# Mutating a nanobody against a bacterial DUF5619 domain-containing protein

Target, the DUF5619 domain-containing protein: MKEIEIHTESAPDDYHAAQQIADEIAEKELGEFMLLSWYDKDRDFEAPQHSSECHLDSAIPGYVDYGHNHGAILKIDIDYGRFVYFYRGLDDTQDNEHIFDI

Starting nanobody: QVQLQESGGGLVQAGGSLRLSCAASGNVSSIYSIGWYRQAPGKERELVASILGRDITDYADSVKGRFTISRDNAKNTVYLQMNSLKPEDTAVYYCAADTNRRVLFPVQLPEDVDYWGQGTQVTVSS

Structure prediction before any mutation:
């Protein structure tokens, strides 16, 4: 849906540093948000890993497909695809559950 | 602060079963997910199974259909039922907790885990 490209003046050291930038933008855009998937080009690593939702007959990367299938409304691309993050707003009927809550 | 204590490891013959337990204490209400990781000698720690929120579970392909993760809220405990064990399952098994509620999936990289247990050895003889 909405795509934001960020070109940093000082490159983030790693995906943690880039995620802080992306999370600040996501909070500004969505308020409370949920991170759905991400890609780190430095490691060639995507989260979540290709475990169940990767469509092997598709050219779409698994992290992109996972984000879309879980309702992504915001994509943040840092430094020309070096770090990519997909977000949605928090769904308080699903997203507020702790593992041990009754 | 969260503390995690694993138990239930041991020596078992191939084809056998074990049930691991991960008992959580401290600020357990802050936990969004618990995962089981394993580390075989000379290998990196890898995610085996995870449970997030009420009932979102995921499994590594190598254990799918053989391992089942579950929880008992009354005891603040997560279990890993391991059936049809193979020598390749030999490892130290760690439970791990994530208190970050802004992520839809469990922690994928060991360096991102908030809290680790001490580990329990599982040895599967052939």
């Amino acid at each position: 849906m909405k795509e934001i490209e960020i070109h940093t003046e000082s490159a983030p050291d790693d995906y943690h540093a880039a995620q802080q930038i992306a999370d600040e933008i996501a909070e500004k855009e969505l308020g409370e948000f949920m991170l759905l998937s991400w890609y780190d080009k430095d490691r060639d690593f995507e989260a979540p890993q290709h475990s169940s939702e990767c469509h092997l007959d598709s050219a779409i990367p698994g992290y992109v497909d996972y984000g879309h299938n879980h309702g992504a409304i915001l994509k943040i691309d840092i430094d020309y695809g070096r770090f990519v993050y997909f977000y949605r707003g928090l769904d308080d009927t699903q997203d507020n559950e702790h593992i041990f809550d009754i | 602060q969260v503390q995690l204590q694993e138990s239930g490891g041991g020596l078992v013959q191939a084809g056998g079963s074990l049930r691991l337990s991960c008992a959580a204490s401290g600020n357990v209400s802050s936990i969004y997910s618990i995962g089981w990781y394993r580390q075989a000698p000379g290998k990196e720690r890898e995610l085996v199974a995870s449970i997030l929120g009420r009932d979102i579970t995921d499994y590594a392909d190598s254990v799918k259909g053989r391992f089942t993760i579950s929880r008992d809220n009354a005891k603040n405990t997560v279990y890993l039922q391991m059936n049809s064990l193979k020598p390749e399952d030999t490892a130290v098994y760690y439970c791990a907790a994530d208190t970050n509620r802004r992520v839809l999936f469990p922690v994928q990289l060991p360096e991102d885990v908030d809290y680790w247990g001490q580990g329990t050895q599982v040895t599967v003889s052939s």

The starting binder covers two regions of the target. Its CDR3 pairs backbones with target L35, lies across the hydrophobic surface around L36, W38 and F45, and reaches the target's helical residues Y15, H16 and R43. Its CDR1, CDR2 and nearby framework hold the target loop from E97 to F100. Numbering is sequential along each chain and follows no antibody scheme.

All structures and binding outcomes here are computed predictions, with nothing measured in an assay. Each round mutates the parent, meaning the best design so far.

## Round 1: E111D

Q: What does shortening a CDR3 acid with E111D do?

A: Predicted affinity is about the same, so the parent stays. Glutamate forms a salt bridge with target R43, whereas the shorter aspartate makes no lasting contact. That bridge appears dispensable.

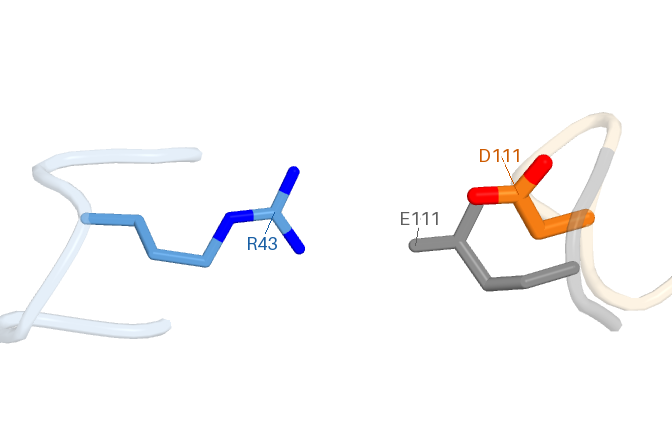
E111D beside target R43, with the old side chain gray, the new one orange and target residues blue. These views use one predicted model apiece and draw its polar contacts as dashes; the discussion ignores those that don't recur across predictions.

## Round 2: L104F

Q: How does L104F, an aromatic substitution in CDR3, fare?

A: It leaves predicted affinity essentially unchanged and is not kept. Like leucine, phenylalanine rests against target M34, L36, Y66 and H70 and pairs backbones with L35. It adds a backbone hydrogen bond to target Y66, perhaps offset by packing lost at binder V103 and F105.

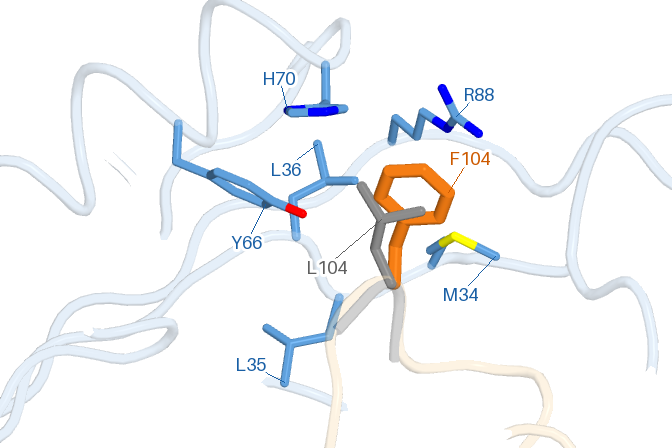
L104F among target M34, L35, L36, Y66, H70 and R88.

## Round 3: I31Y

Q: What follows from I31Y in CDR1?

A: No real change in affinity is predicted, and the parent stands. Tyrosine still touches target F100 but gives up isoleucine's packing and backbone hydrogen bond with I99, while binder Y32 leaves target H98. The contacts do not explain why these losses are tolerated.

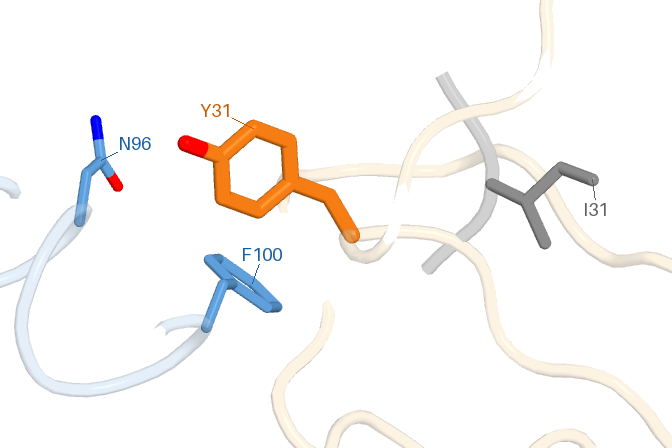
I31Y near target N96 and F100, with the old binder laid onto the new pose.

## Round 4: S33Q

Q: S33Q lengthens a polar CDR1 side chain. What is the effect?

A: The mutation is expected to reduce affinity and is dropped. Serine only grazes target I99, and the glutamine variant cannot be placed reliably. Limited room is one possible cause.

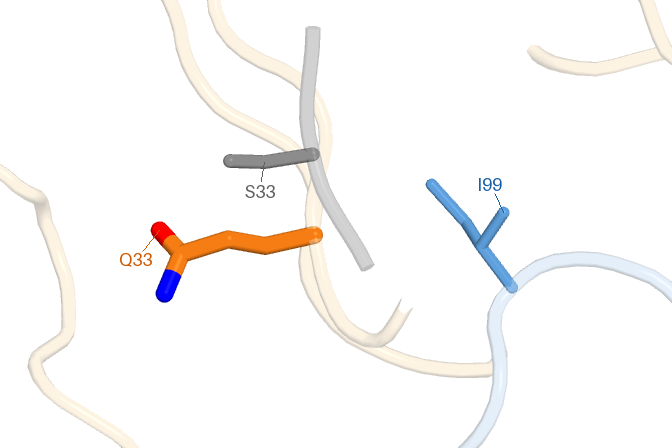
S33Q beside target I99.

## Round 5: S33G/D112L

Q: What happens when S33G/D112L alters CDR1 and CDR3 together?

A: Predicted affinity is lower, so neither is kept. In the parent, S33 brushes target I99 and D112 hydrogen-bonds to target Y15 and H16. The variant has no dependable binding geometry. Leucine's side chain cannot make those bonds, and glycine may loosen CDR1, but their effects cannot be separated here.

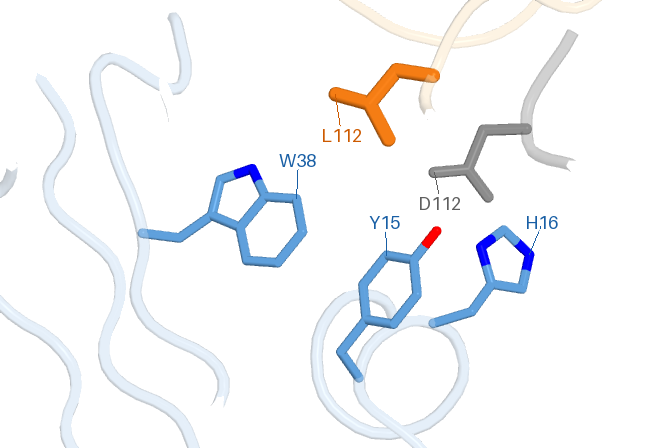
D112L with target Y15, H16 and W38.

## Round 6: R54K

Q: Does R54K, exchanging one positive CDR2 residue for another, matter?

A: Predicted affinity holds level, and the parent is retained. Arginine lies against target E97 and forms a salt bridge with it, while lysine scarcely reaches it. This pairing probably contributes little.

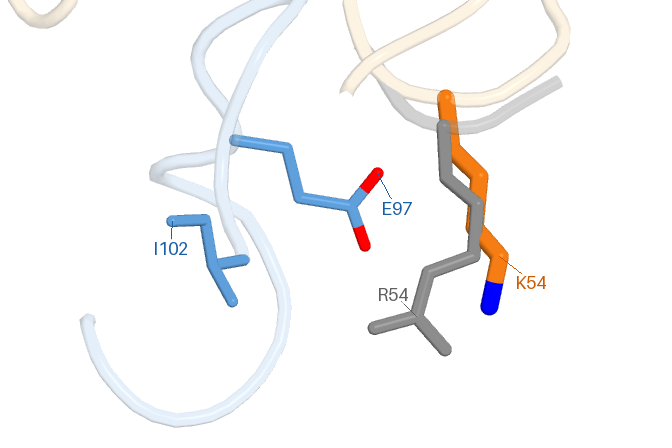
R54K with target E97 and I102.

## Round 7: D55T/V103S

Q: D55T/V103S puts hydroxyl groups into CDR2 and CDR3. With what result?

A: The pair is predicted to be roughly neutral and is set aside. Binder position 55 has no stable target contact either way. Serine at 103 only skims target M34 and L35, where valine packed against L35. Several hydrogen bonds elsewhere disappear, while binder E111 gains contact with target Y15, possibly compensating.

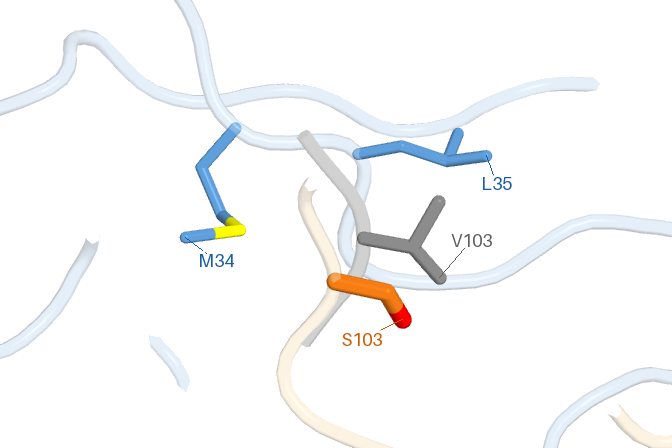
V103S beside target M34 and L35.

## Round 8: S29N

Q: How does the design respond to S29N in CDR1?

A: Expected affinity stays about where it was, so serine remains. Both residues hydrogen-bond to target H98 through their backbone, which may explain the tolerance. New contacts from binder Y32 to target N96 and binder L104 to target Y66 bring no evident benefit.

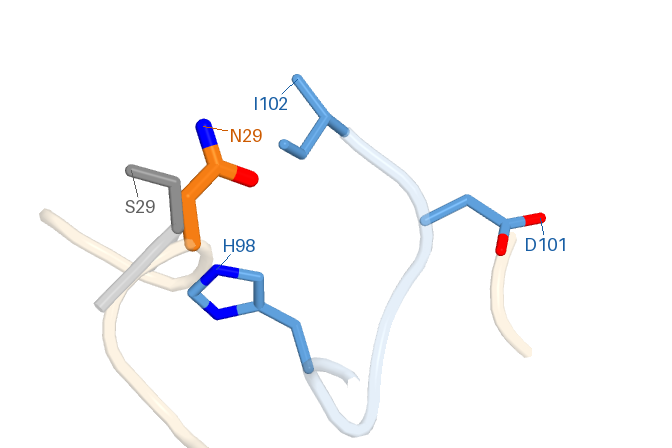
S29N near target H98, D101 and I102.

## Round 9: L109R

Q: What does adding a charge to CDR3 with L109R do?

A: The result is a predicted loss of affinity, and leucine stays. It sits against the rings of target Y15 and F45, whereas the arginine variant finds no convincing placement. This aromatic patch probably prefers a nonpolar partner to a charge that must shed water.

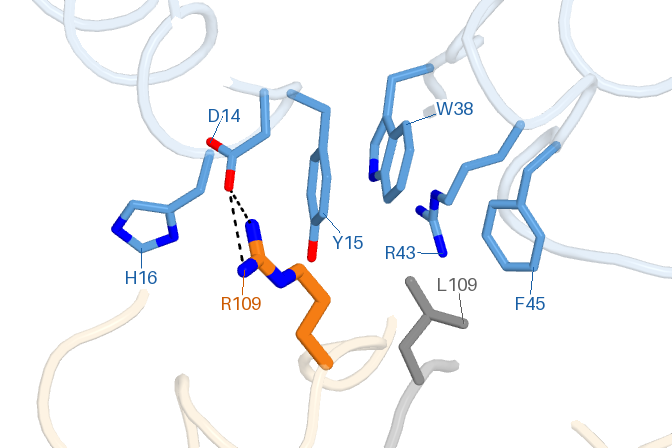
L109R among target Y15, H16, W38, R43 and F45.

## Round 10: Y32M

Q: Y32M replaces a CDR1 ring with a flexible chain. How does it fare?

A: Predicted affinity is higher, and Y32M enters the parent. Tyrosine contacts target E97 and hydrogen-bonds to H98; methionine instead nestles against N96 and H98. Binder F105 gains packing with target L35 and Y66, and binder L104 trades packing for a backbone hydrogen bond to Y66. Binder I51 leaves target I99. Flexibility may help both contact regions settle together.

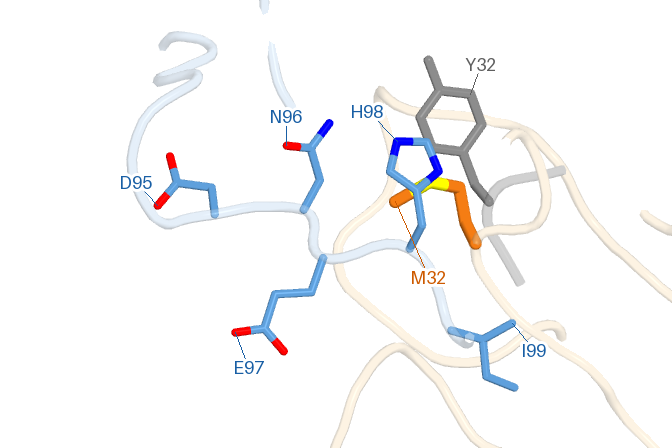
Y32M along the target loop from D95 to I99.

## Round 11: I31L/R101P

Q: What comes of I31L/R101P, in CDR1 and CDR3?

A: Together they are expected to enhance affinity, and both carry forward. Leucine keeps the backbone hydrogen bond with target I99 while shifting its packing from I99 to F100. Proline, like the arginine before it, makes only glancing contact with target M34 and N96. It might stiffen CDR3, but neither mutation can be credited alone.

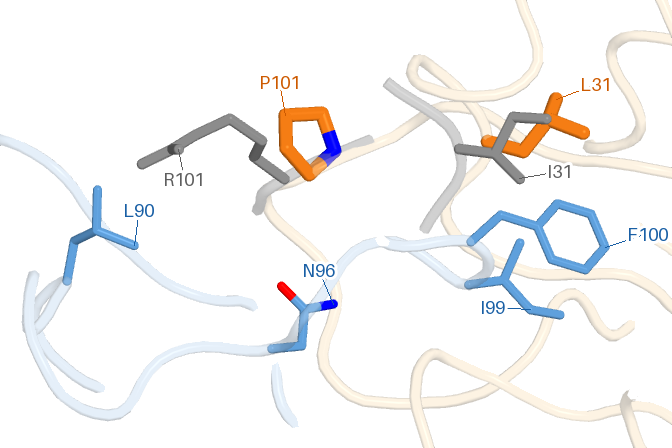
I31L/R101P with target L90, N96, I99 and F100.

## Round 12: G53R

Q: What if G53R gives a CDR2 glycine a long, charged side chain?

A: A gain in affinity is predicted, making this the new parent. Glycine hardly meets the target's E97 to I99 stretch, while arginine packs against E97 and forms a salt bridge. Its reach and complementary charge plausibly outweigh some packing lost by binder L31, M32 and I34.

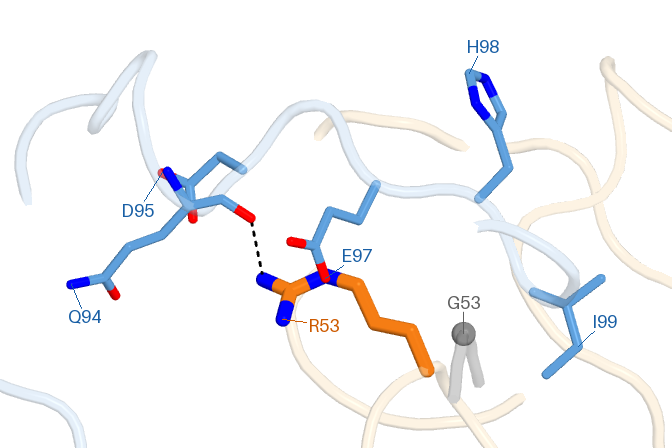
G53R with target Q94, D95, E97, H98 and I99.

## Round 13: I56W/V103F

Q: I56W/V103F adds aromatic rings to CDR2 and CDR3. What happens?

A: Predicted affinity is far lower, and both are discarded. In the parent, I56 rests on target Y66 and V103 on target L35; the variant yields no trustworthy complex. Either larger side chain could crowd the interface.

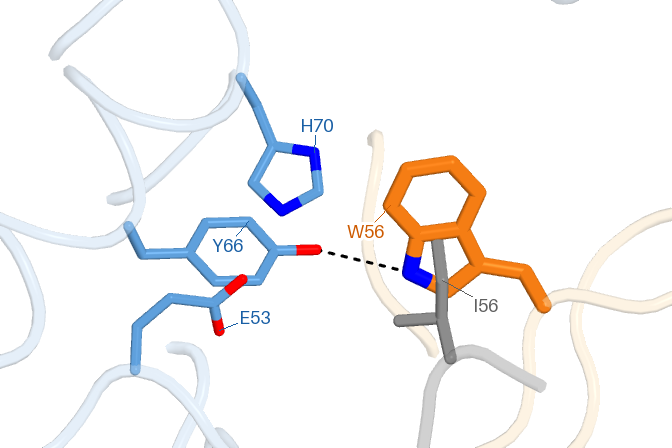
I56W near target E53, Y66 and H70.

## Round 14: I56R

Q: How does I56R, at the same CDR2 position, compare with the parent?

A: It is expected to reduce affinity, so isoleucine remains. Packing against target Y66 gives way to faint contact with Y66, H70 and Q94. A compact hydrophobic group seems to suit that tyrosine better.

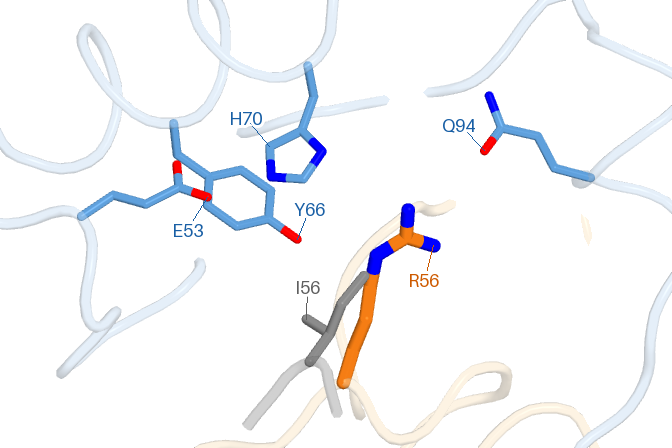
I56R near target E53, Y66, H70 and Q94.

## Round 15: Q108M

Q: What does exchanging a CDR3 amide for a thioether, Q108M, do?

A: It brings a large predicted loss and is rejected. Glutamine lies on target A47 and P48 and hydrogen-bonds to the Q49 backbone, but methionine holds no steady contact. The binder shifts, and its D58 leaves target Q49 and H50, despite new contacts elsewhere in CDR3. The amide may anchor the binder's orientation.

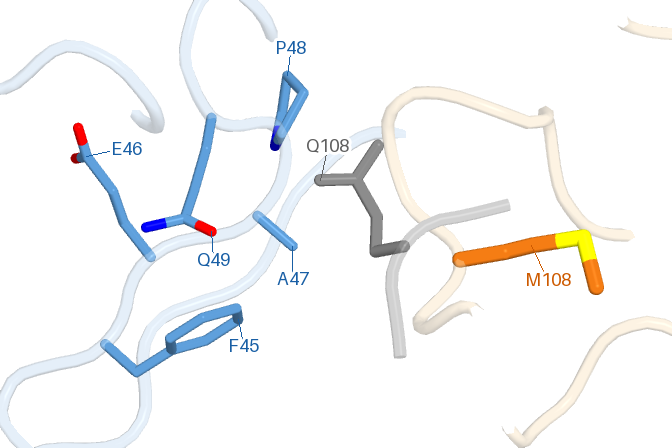
Q108M beside target F45 through Q49.

## Round 16: Q108W

Q: And what of Q108W, which puts a large ring there?

A: Affinity is predicted to fall sharply, so glutamine stays. No reliable arrangement emerges with tryptophan. Its bulk probably cannot reproduce glutamine's fit against target A47 and P48 together with the bond to Q49.

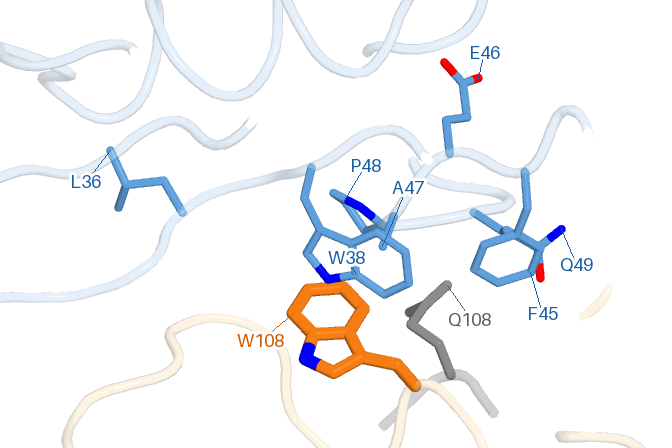
Q108W with target L36, W38 and F45 through Q49.

## Round 17: D112G

Q: What is the effect of removing a CDR3 side chain with D112G?

A: Predicted affinity is lower, and the parent is unchanged. Aspartate's hydrogen bonds to target Y15 and H16 vanish, and binder D58 loses target Q49. Those bonds appear useful, consistent with the earlier pair containing D112L.

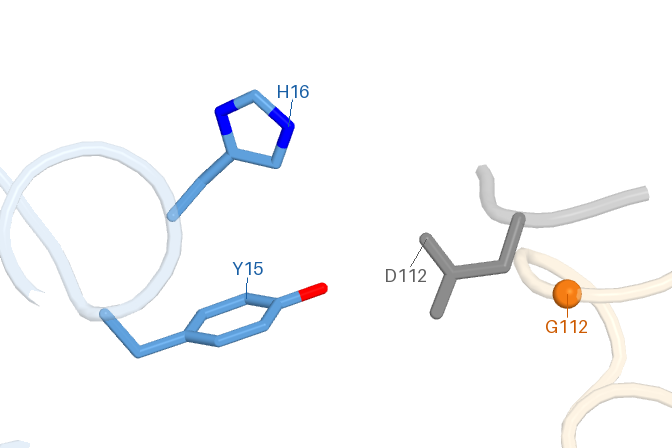
D112G beside target Y15 and H16.

## Round 18: R54N

Q: R54N removes a positive charge from CDR2. How does it fare?

A: The mutation is expected to enhance affinity and is kept. Arginine's salt bridge with target E97 goes, and asparagine has no persistent contact. Binder I34 regains target I99, and binder S29 swaps its hydrogen bond to target H98 for packing. The contacts offer no clear cause, though binder R53 may have made a second arginine redundant or repulsive.

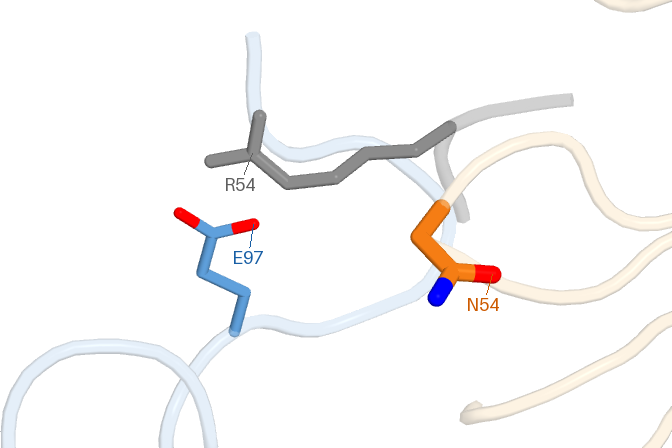
R54N near target E97.

## The design with I31L/Y32M/G53R/R54N/R101P

The best design overall: QVQLQESGGGLVQAGGSLRLSCAASGNVSSLMSIGWYRQAPGKERELVASILRNDITDYADSVKGRFTISRDNAKNTVYLQMNSLKPEDTAVYYCAADTNPRVLFPVQLPEDVDYWGQGTQVTVSS

Its predicted affinity is far higher than the starting nanobody's, with moderate confidence in the modelled interface. Here binder R53 packs against target E97 and H98 and hydrogen-bonds to the E97 backbone, in place of its earlier salt bridge.

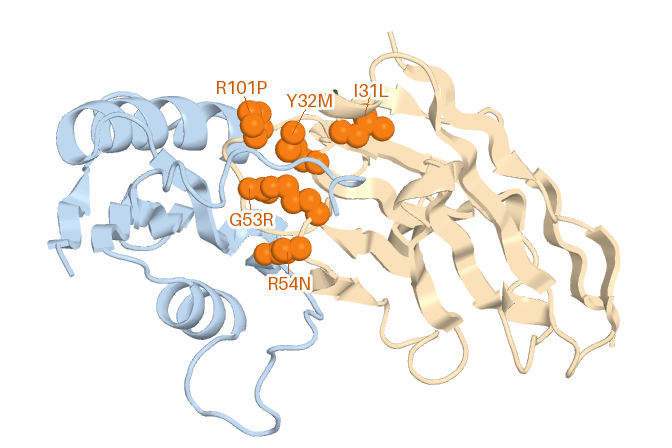
The whole final complex, with the target pale blue, the binder pale orange and side chains that differ from the start as orange spheres.

## What this target wants from a binder

The predictions favor a CDR3 that pairs backbones with target L35 and covers the adjoining surface with hydrophobic residues at 104 and 105. The clearest preference is glutamine at binder 108, bonded to the target Q49 backbone. Also favored are leucine at 109 against target Y15 and F45, aspartate at 112 for target Y15 and H16, and, in CDR2, isoleucine at 56 near target Y66.

Along the target's E97 to F100 loop, the predictions favor flexible methionine at binder 32, serine at 33, and arginine at 53 beside neutral asparagine at 54. Binder L31 and P101 are supported only as a pair.

They disfavor methionine or tryptophan at binder 108, arginine at 56 or 109, glutamine at 33, removing the acid at 112, and aromatic bulk at 56 and 103 together. Salt bridges alone are a poor guide, since those from binder 54 and 111 can be lost without a predicted cost in affinity.